The target was the ricin B lectin domain-containing protein from Coprinopsis cinerea.

Target sequence: MEPGRYRVINVKGGTALDLDINNNSTVHGWAFHGGDNQLWDFEHIGDNIWTICNANTGGYLAIVNGIAGDGVKAVSWADPFEIGVPDTAFHLDLSDHGNSADGTAVQVWNASDGRNQCWVVEEA

Starting antibody Fv, numbered sequentially along each chain: VH: EVQLVESGGGLVQPGGSLRLSCAASGFTLSDYAIHWVRQAPGKGLEWVASIDPRRGITSYADSVKGRFTISADTSKNTAYLQMNSLRAEDTAVYYCARRDRSGRLLTEPPRDGFAYWGQGTLVTVSS VL: DIQMTQSPSSLSASVGDRVTITCRASQSIEIFVAWYQQKPGKAPKLLIYSASTLQSGVPSRFSGSRSGTDFTLTISSLQPEDFATYYCQQGQILPLTFGQGTKVEIK

The two are predicted to dock like this:
């Protein structure tokens, strides 16, 4: 996978990884419309470690501070947050079993075979 | 031992310039965002600017945007704040600060507080 | 920008008192609130991060809590070394913002 700007689409819900433009904090699923808040800059920093930045704000895709666990929310964060590509214990998860409704929360969850944890990364 | 040391403060006339330094030791500068926070005499704390030294991404408070430039020299393990067009309201103690840890998915949750501060350097803007 | 409305601006208390300082965020910031102690002429010292997590080396009489966008710092039994100014801070969204501060004075 090359560094670059991508849209990230949930396989089950069909919605895009979206930074809520009303608060610049919440990461959720939203119908794709191509706005910069739905585009993410992937940068490789070494050893299968990446940062993922929102194109609209420059904020980093992260999780809520605390111990990682099922249902921990994805958020935007002001400082670099590292993401290991083969971190297979937890996945980005479109909540409510991949509900396609706009505003459905994105979280981390233990790996499962659920398509709500599968995302298509496409060049913008 | 993590340490941050500010230098470069002093007395300057309005419209003048200063460059502050934040020398880092005990960690690799490129692994952490560096923030500048200032405190006017008798006043509260105000965030000023930040840099991600690895990517060169910078951010500024509206009060300083266009006048201040944050930068980093990873070979010297030092961050800088270039302050131009200084005004009386820029008079403050300037701190550099860093969070306890960069976050990493599944191993290192983000820690949102500034665990490390320098001792500050005073900038006085006065005729 | 996220406003952090801190209260009270000052308080007087005696050694042994329970002290409560509050901070309200103008929007959701999840748990991303830190609390600092600052003494005259010194840099701020981190007490609490993530709303309720005690920083290493900080005495257990300090605690933090969250209810929605309302955040509280509590000192369960005030000690002589706790007379200082306290600040809350949201650390999630740039520009990062601080409360106005609470000066805790000896009664």
């Amino acid at each position: 996978m090359e560094p670059g700007r991508y849209r990230v689409i949930n396989v089950k819900g069909g919605t895009a990884l979206d930074l809520d433009i009303n608060n610049n904090s919440t990461v959720h699923g939203w119908a794709f419309h191509g706005g910069d808040n739905q585009l993410w800059d992937f940068e490789h920093i070494g050893d299968n470690i990446w940062t993922i930045c929102n194109a609209n704000t420059g904020g980093y895709l992260a999780i809520v501070n605390g111990i990682a666990g099922d249902g921990v929310k994805a958020v935007s964060w002001a400082d670099p947050f590292e993401i290991g590509v083969p971190d297979t214990a937890f996945h980005l998860d479109l909540s409510d079993h991949g509900n396609s409704a706009d505003g459905t929360a994105v979280q981390v969850w233990n790996a499962s075979d659920g398509r709500n944890q599968c995302w298509v990364v496409e060049e913008a | 031992e993590v340490q941050l040391v500010e230098s470069g403060g002093g007395l300057v006339q309005p419209g003048g310039s200063l460059r502050l330094s934040c020398a880092a030791s005990g960690f690799t500068l490129s692994d952490y965002a560096i923030h500048w926070v200032r405190q006017a005499p008798g006043k509260g704390l105000e965030w000023v600017a930040s840099i991600d030294p690895r990517r060169g991404i910078t951010s500024y408070a509206d009060s300083v945007k266009g006048r201040f430039t944050i930068s980093a020299d990873t070979s010297k393990n030092t961050a800088y704040l270039q302050m131009n067009s200084l005004r009386a309201e820029d008079t403050a103690v300037y701190y550099c600060a860093r969070r306890d840890r960069s976050g990493r998915l599944l191993t290192e949750p983000p820690r949102d507080g500034f665990a490390y501060w320098g001792q500050g350097t005073l900038v006085t803007v006065s005729s | 920008d996220i406003q952090m409305t801190q209260s009270p601006s000052s308080l007087s208390a005696s050694v042994g008192d329970r002290v409560t300082i509050t901070c309200r965020a103008s929007q959701s910031i999840e748990i991303f609130v830190a609390w600092y102690q600052q003494k005259p002429g010194k840099a701020p010292k981190l007490l609490i991060y993530s709303a309720s997590t005690l920083q290493s080396g900080v005495p257990s009489r300090f605690s933090g809590s969250r209810s929605g966008t309302d955040f509280t710092l509590t000192i369960s039994s005030l000690q002589p070394e706790d007379f200082a100014t306290y600040y809350c801070q949201q650390g999630q969204i740039l520009p990062l913002t601080f409360g106005q501060g609470t000066k805790v004075e000896i009664k």

All structures and effects on binding below were computational predictions, and none was measured.

## Variant 1: VH D52N, L106M, P110I

Tried VH D52N, L106M and P110I; predicted binding rose. In CDR-H3, Ile110 kept the proline's packing against target Trp77 and Phe81 and added a backbone hydrogen bond with target Asn65, plausibly because isoleucine has the amide hydrogen that proline lacks. VH Asn52 retained its contacts with target Tyr60 and Pro80, while VH Met106 stayed against target Ala68 and Phe90 but left Asp87 and Ala89. No edit could be credited alone, and all three passed into the new parent.

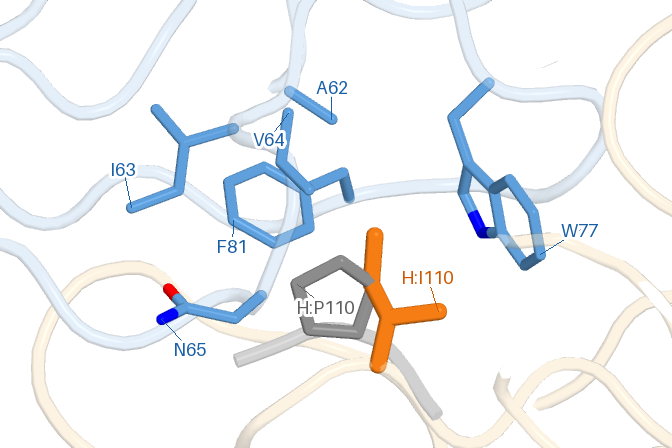
VH P110I near target Asn65, Trp77 and Phe81, with the old side chain gray, the new one orange and target residues blue. Only one of the repeated predictions is pictured each time, with dashes for its possible hydrogen bonds; the text counts only contacts that most of the models share.

## Variant 2: VH G103L, VL S28A, VL L94G

Once VH G103L, VL S28A and VL L94G were made, the modelled interaction was severely undermined, and the binder could not be placed reliably. In the parent, VH Gly103 made a backbone hydrogen bond with target Glu82, VL Leu94 lay against target Ala78, and VL Ser28 only grazed target Ser25. Lost loop flexibility or lost packing could have contributed. The parent was kept.

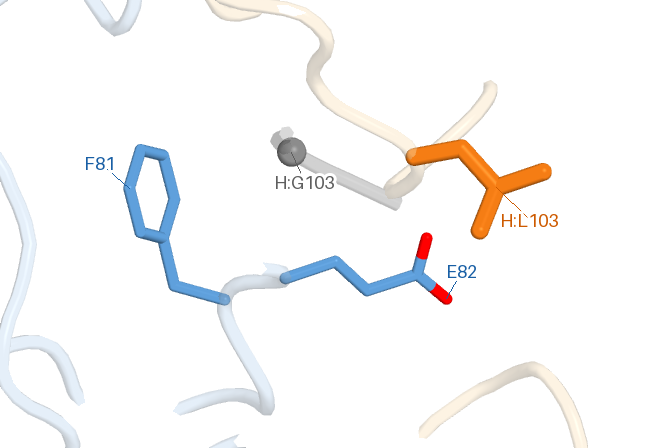
VH G103L laid onto the parent's pose, beside target Phe81 and Glu82.

## Variant 3: VH S102G, VH L105F, VL F32Y

The variant with VH S102G, VH L105F and VL F32Y was a weaker predicted binder than the parent and was dropped. VH Phe105 kept the backbone bond to target Glu82 and reached Ala68, Thr88, Phe90 and Val108, but lost Ile83. VL Tyr32 traded packing against target Val64 for a hydrogen bond to the Asn65 backbone, and VH Gly102 gave up only marginal contacts. Broader hydrophobic contact did not ensure a gain, though the responsible edit remained unclear.

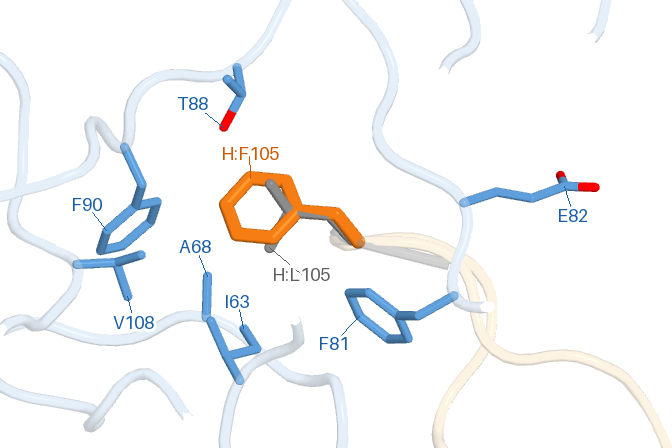
VH L105F among target Ile63, Ala68, Phe81, Phe90 and Val108.

## Variant 4: VH G103L

Carrying VH G103L alone, the predicted complex appeared less stable than the parent, with no dependable pose. Glycine may permit the CDR-H3 backbone shape that pairs with target Glu82. The loss was smaller than in variant 2, suggesting that the VL edits there had added to it. Glycine stayed.

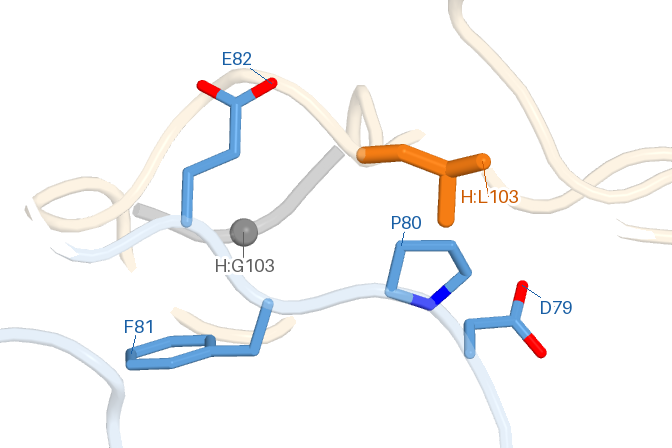
VH G103L laid onto the parent's pose, near target Asp79, Pro80, Phe81 and Glu82.

## Variant 5: VH A33L

In a word, the prediction for VH A33L was better. In CDR-H1, alanine had touched target Asp79, whereas leucine rested on Pro80, whose nonpolar ring probably suited it. Elsewhere, VH Leu105 gained target Ile49, VH Met106 gained target Ile63, and VH Arg55 shifted its packing from target Glu43 to Cys53. VH His35 lost its hydrogen bond to target Asp79, and VH Arg54 left target Ile45. This variant became the parent.

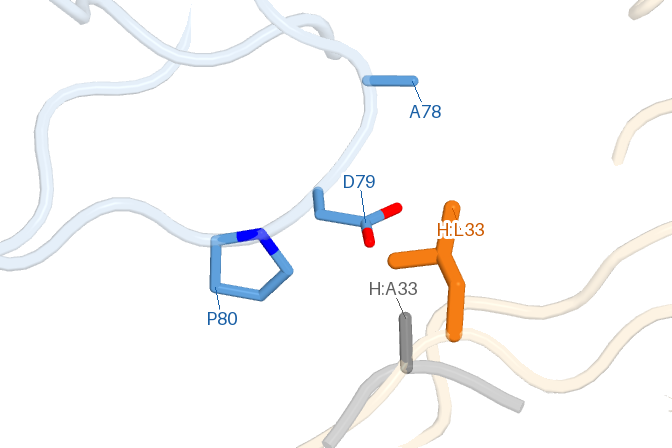
VH A33L beside target Ala78, Asp79 and Pro80.

## Variant 6: VH I57Y

Tried VH I57Y; binding held about steady, per the model. The CDR-H2 isoleucine had brushed target Cys53 and Gly58, and tyrosine settled against Gly58. A glycine offers little surface to bury, which may explain why the larger ring made little difference. The edit was not kept.

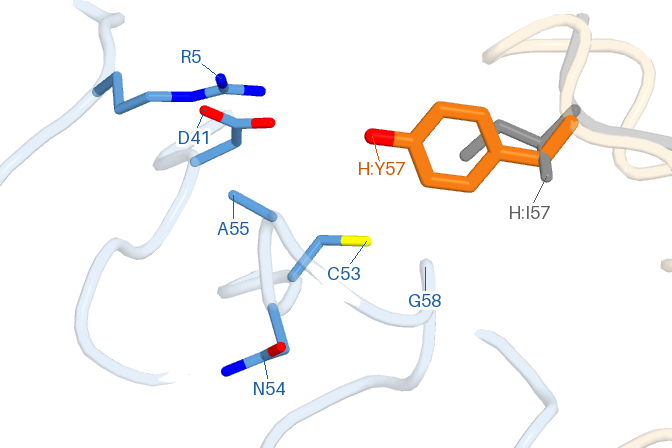
VH I57Y near target Cys53 and Gly58.

## Variant 7: VH R54N, R104N, T107E

Once VH R54N, R104N and T107E were made, the computed interaction was greatly weakened. Salt bridges from VH Arg54 to target Glu43 and from VH Arg104 to target Glu82 gave way to a hydrogen bond and a glancing contact, respectively. VH Leu105 and Met106 also lost their backbone bonds to target Glu82 and Ala68, while VH Glu107 remained peripheral. Removing positive charge from this acidic surface was a likely cause, though not isolated. The parent stood.

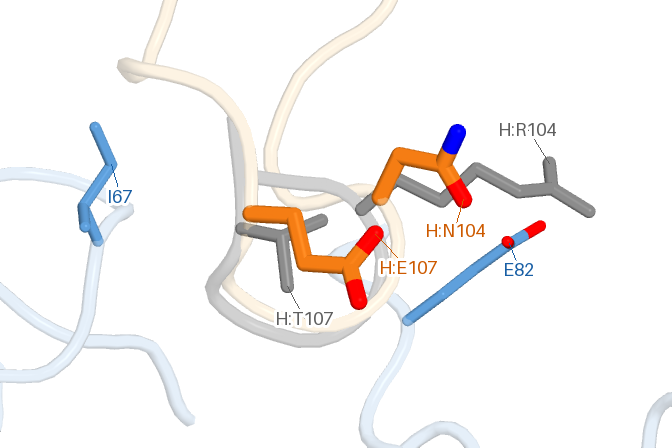
VH R104N and T107E with target Ile67 and Glu82.

## Variant 8: VH R104L

As a variant of the parent, VH R104L was a weaker predicted binder. Leucine gave up the salt bridge to target Glu82, met Ile63, Phe81 and Ile83, and took over the Glu82 backbone bond from VH Leu105. The loop seemed to have slipped by a residue, costing VH Leu105 and Met106 their contacts with target Ile49 and Ile63. Arginine was retained.

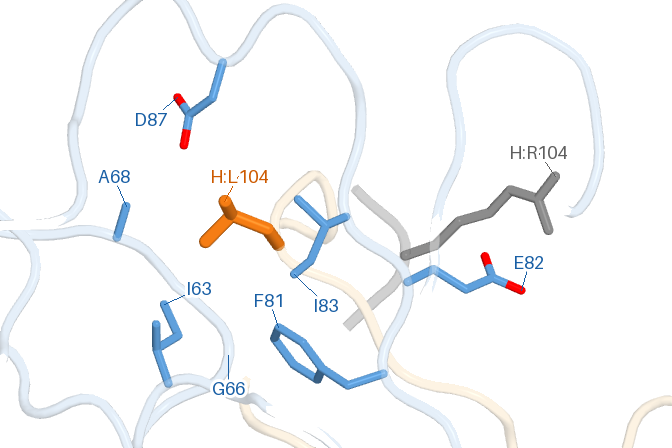
VH R104L near target Ile63, Phe81, Glu82 and Ile83, with the parent laid onto the new pose.

## Variant 9: VH R99H, VH D112K, VL E30D

Carrying VH R99H, VH D112K and VL E30D, the modelled complex appeared far less stable, and its pose was uncertain. The parent had salt bridges from VH Arg99 to target Asp79 and from VL Glu30 to target Lys73, with VH Asp112 against target Trp77. Mostly neutral histidine, shorter aspartate and a charge reversal could each have disturbed this arrangement. None was carried forward.

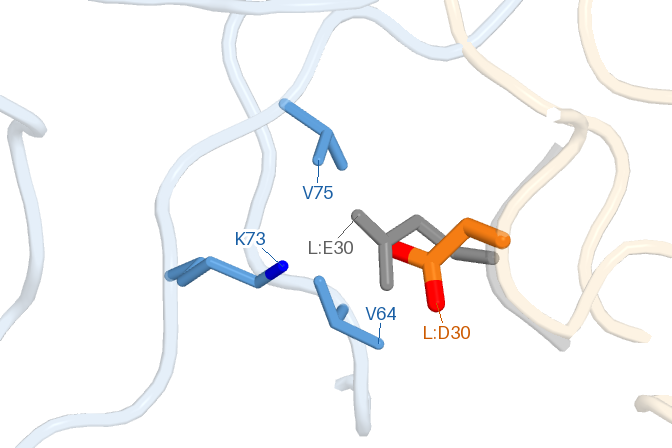
VL E30D laid onto the parent's pose, near target Val64, Lys73 and Val75.

## Variant 10: VH S102D, T107Y, I110V

Summed up briefly, VH S102D, T107Y and I110V together were predicted to be far worse, and were discarded. No reliable pose emerged. In the parent, VH Ile110 covered target Gly66, Trp77 and Phe81, while the other two positions only skimmed the surface. Valine may have packed less fully, or VH Asp102 may have been repelled by nearby target acids.

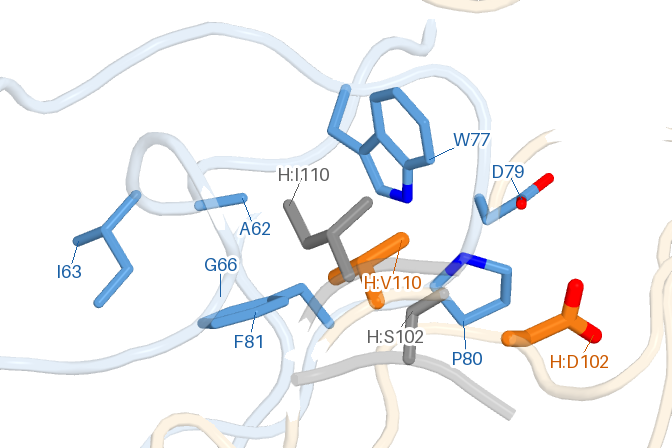
VH I110V and S102D with target Gly66, Trp77, Asp79, Pro80 and Phe81.

## Variant 11: VL I93E

Tried VL I93E; predicted binding dropped sharply, leaving no well-defined pose. In CDR-L3, isoleucine had lain against target Asn24 and Ser25. Although polar, these neighbours offer no positive charge, so partly burying a glutamate there was probably costly. Isoleucine stayed.

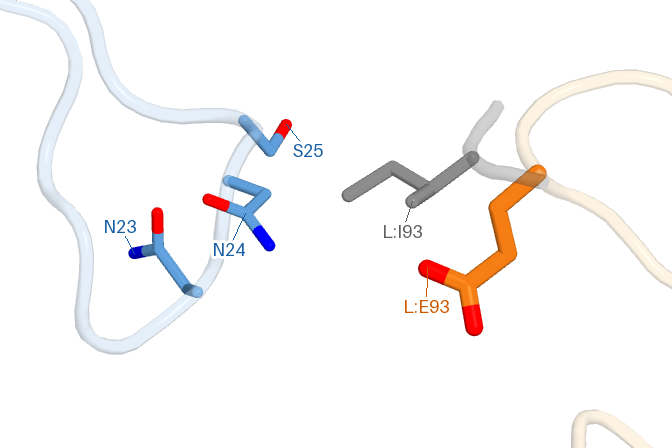
VL I93E beside target Asn23, Asn24 and Ser25.

## Variant 12: VL F32L

Once VL F32L was made, the predicted interaction was badly undermined, and the binder's placement became uncertain. The CDR-L1 phenylalanine had spanned target Val64, Val75 and Trp77. Leucine is also hydrophobic, so this patch seemed to need the ring's breadth and flat shape. The edit was rejected.

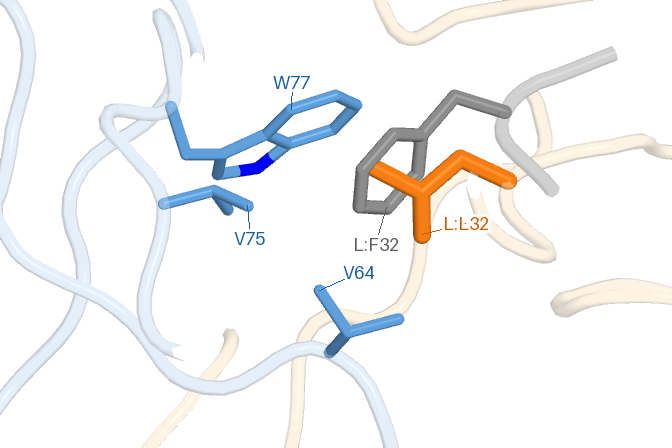
VL F32L with target Val64, Val75 and Trp77.

## Variant 13: VL L96F

As a variant of the parent, VL L96F was a stronger predicted binder. The CDR-L3 leucine had made no consistent contact, whereas phenylalanine reached target Ala78, probably filling spare space at the interface. VL Gln92 lost a hydrogen bond to target Ser25 along the way. This variant became the parent.

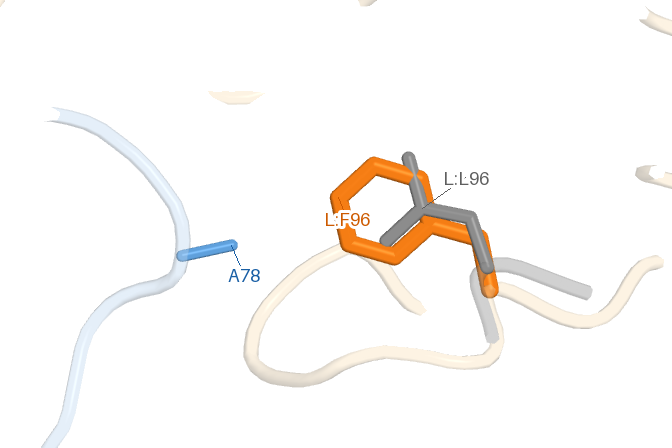
VL L96F beside target Ala78.

## Variant 14: VH R101G, VH R104P, VL F96Y

Carrying VH R101G, VH R104P and VL F96Y, the computed complex appeared much less stable and had no trustworthy pose. Both arginines had formed salt bridges with target Glu82, which neither replacement could supply. Proline may also have distorted CDR-H3, and the effect of the tyrosine hydroxyl near target Ala78 could not be separated. The parent was kept.

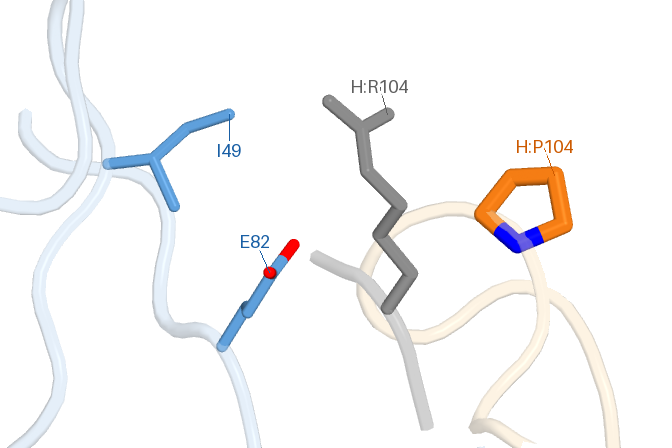
VH R104P near target Ile49 and Glu82.

## Variant 15: VL Q27Y

In a word, the prediction for VL Q27Y was worse. The CDR-L1 glutamine had rested on target Asn23 and hydrogen-bonded to its backbone, while tyrosine found no lasting contact. A flexible amide apparently suited this loop better than a rigid ring, and glutamine stayed.

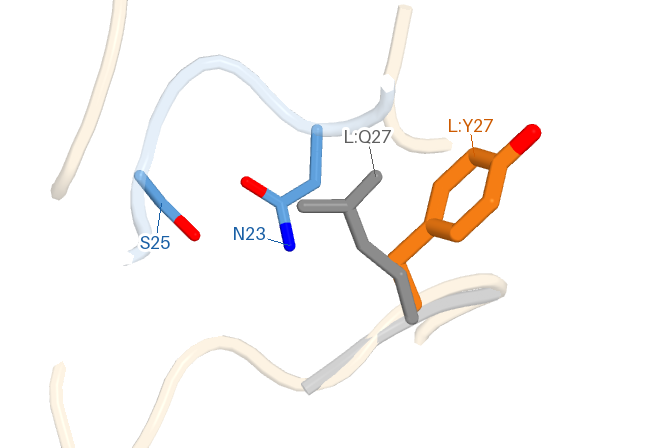
VL Q27Y near target Asn23 and Ser25.

## Final design

Variant 13 was the best overall, carrying VH A33L, D52N, L106M and P110I with VL L96F. It was predicted to bind far better than the start, with moderate confidence in the modelled interface.

Final sequence: VH: EVQLVESGGGLVQPGGSLRLSCAASGFTLSDYLIHWVRQAPGKGLEWVASINPRRGITSYADSVKGRFTISADTSKNTAYLQMNSLRAEDTAVYYCARRDRSGRLMTEPIRDGFAYWGQGTLVTVSS VL: DIQMTQSPSSLSASVGDRVTITCRASQSIEIFVAWYQQKPGKAPKLLIYSASTLQSGVPSRFSGSRSGTDFTLTISSLQPEDFATYYCQQGQILPFTFGQGTKVEIK

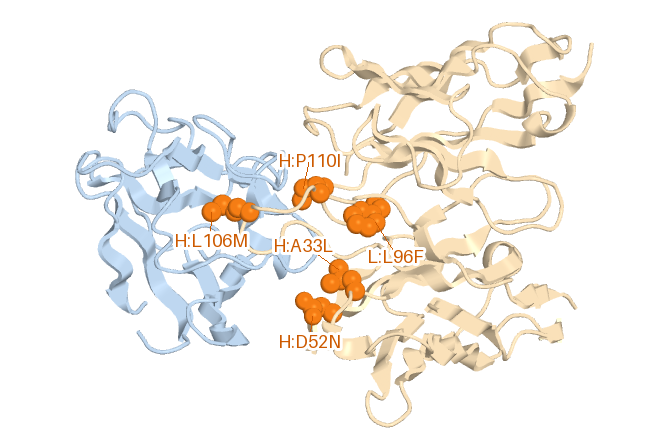
The final complex, with the target pale blue, the binder pale orange and side chains that differ from the start as orange spheres.

## What the target wanted

The predictions favored hydrophobic coverage of the target from Val75 to Phe81: phenylalanine at VL 32 and VL 96, leucine at VH 33 and, less certainly because it was never tested alone, isoleucine at VH 110. VH Leu105 and Met106 extended the packing to target Ile49, Ile63 and Ala68, while the CDR-H3 backbone bonded to target Asn65, Ala68 and Glu82.

Around this core they favored complementary charge, with VH Arg54 and Arg55 facing the target Asp41 and Glu43 patch, VH Arg99 at target Asp79, VH Arg101 and Arg104 at target Glu82, and VL Glu30 at target Lys73. The target loop from Asn23 to Ser25 was met by VL Gln27, Gln92 and Ile93.

Single edits argued against leucine at VH 103, VH 104 or VL 32, glutamate at VL 93 and tyrosine at VL 27. Combined edits suggested, less directly, avoiding the removal of arginines that face the target's acids.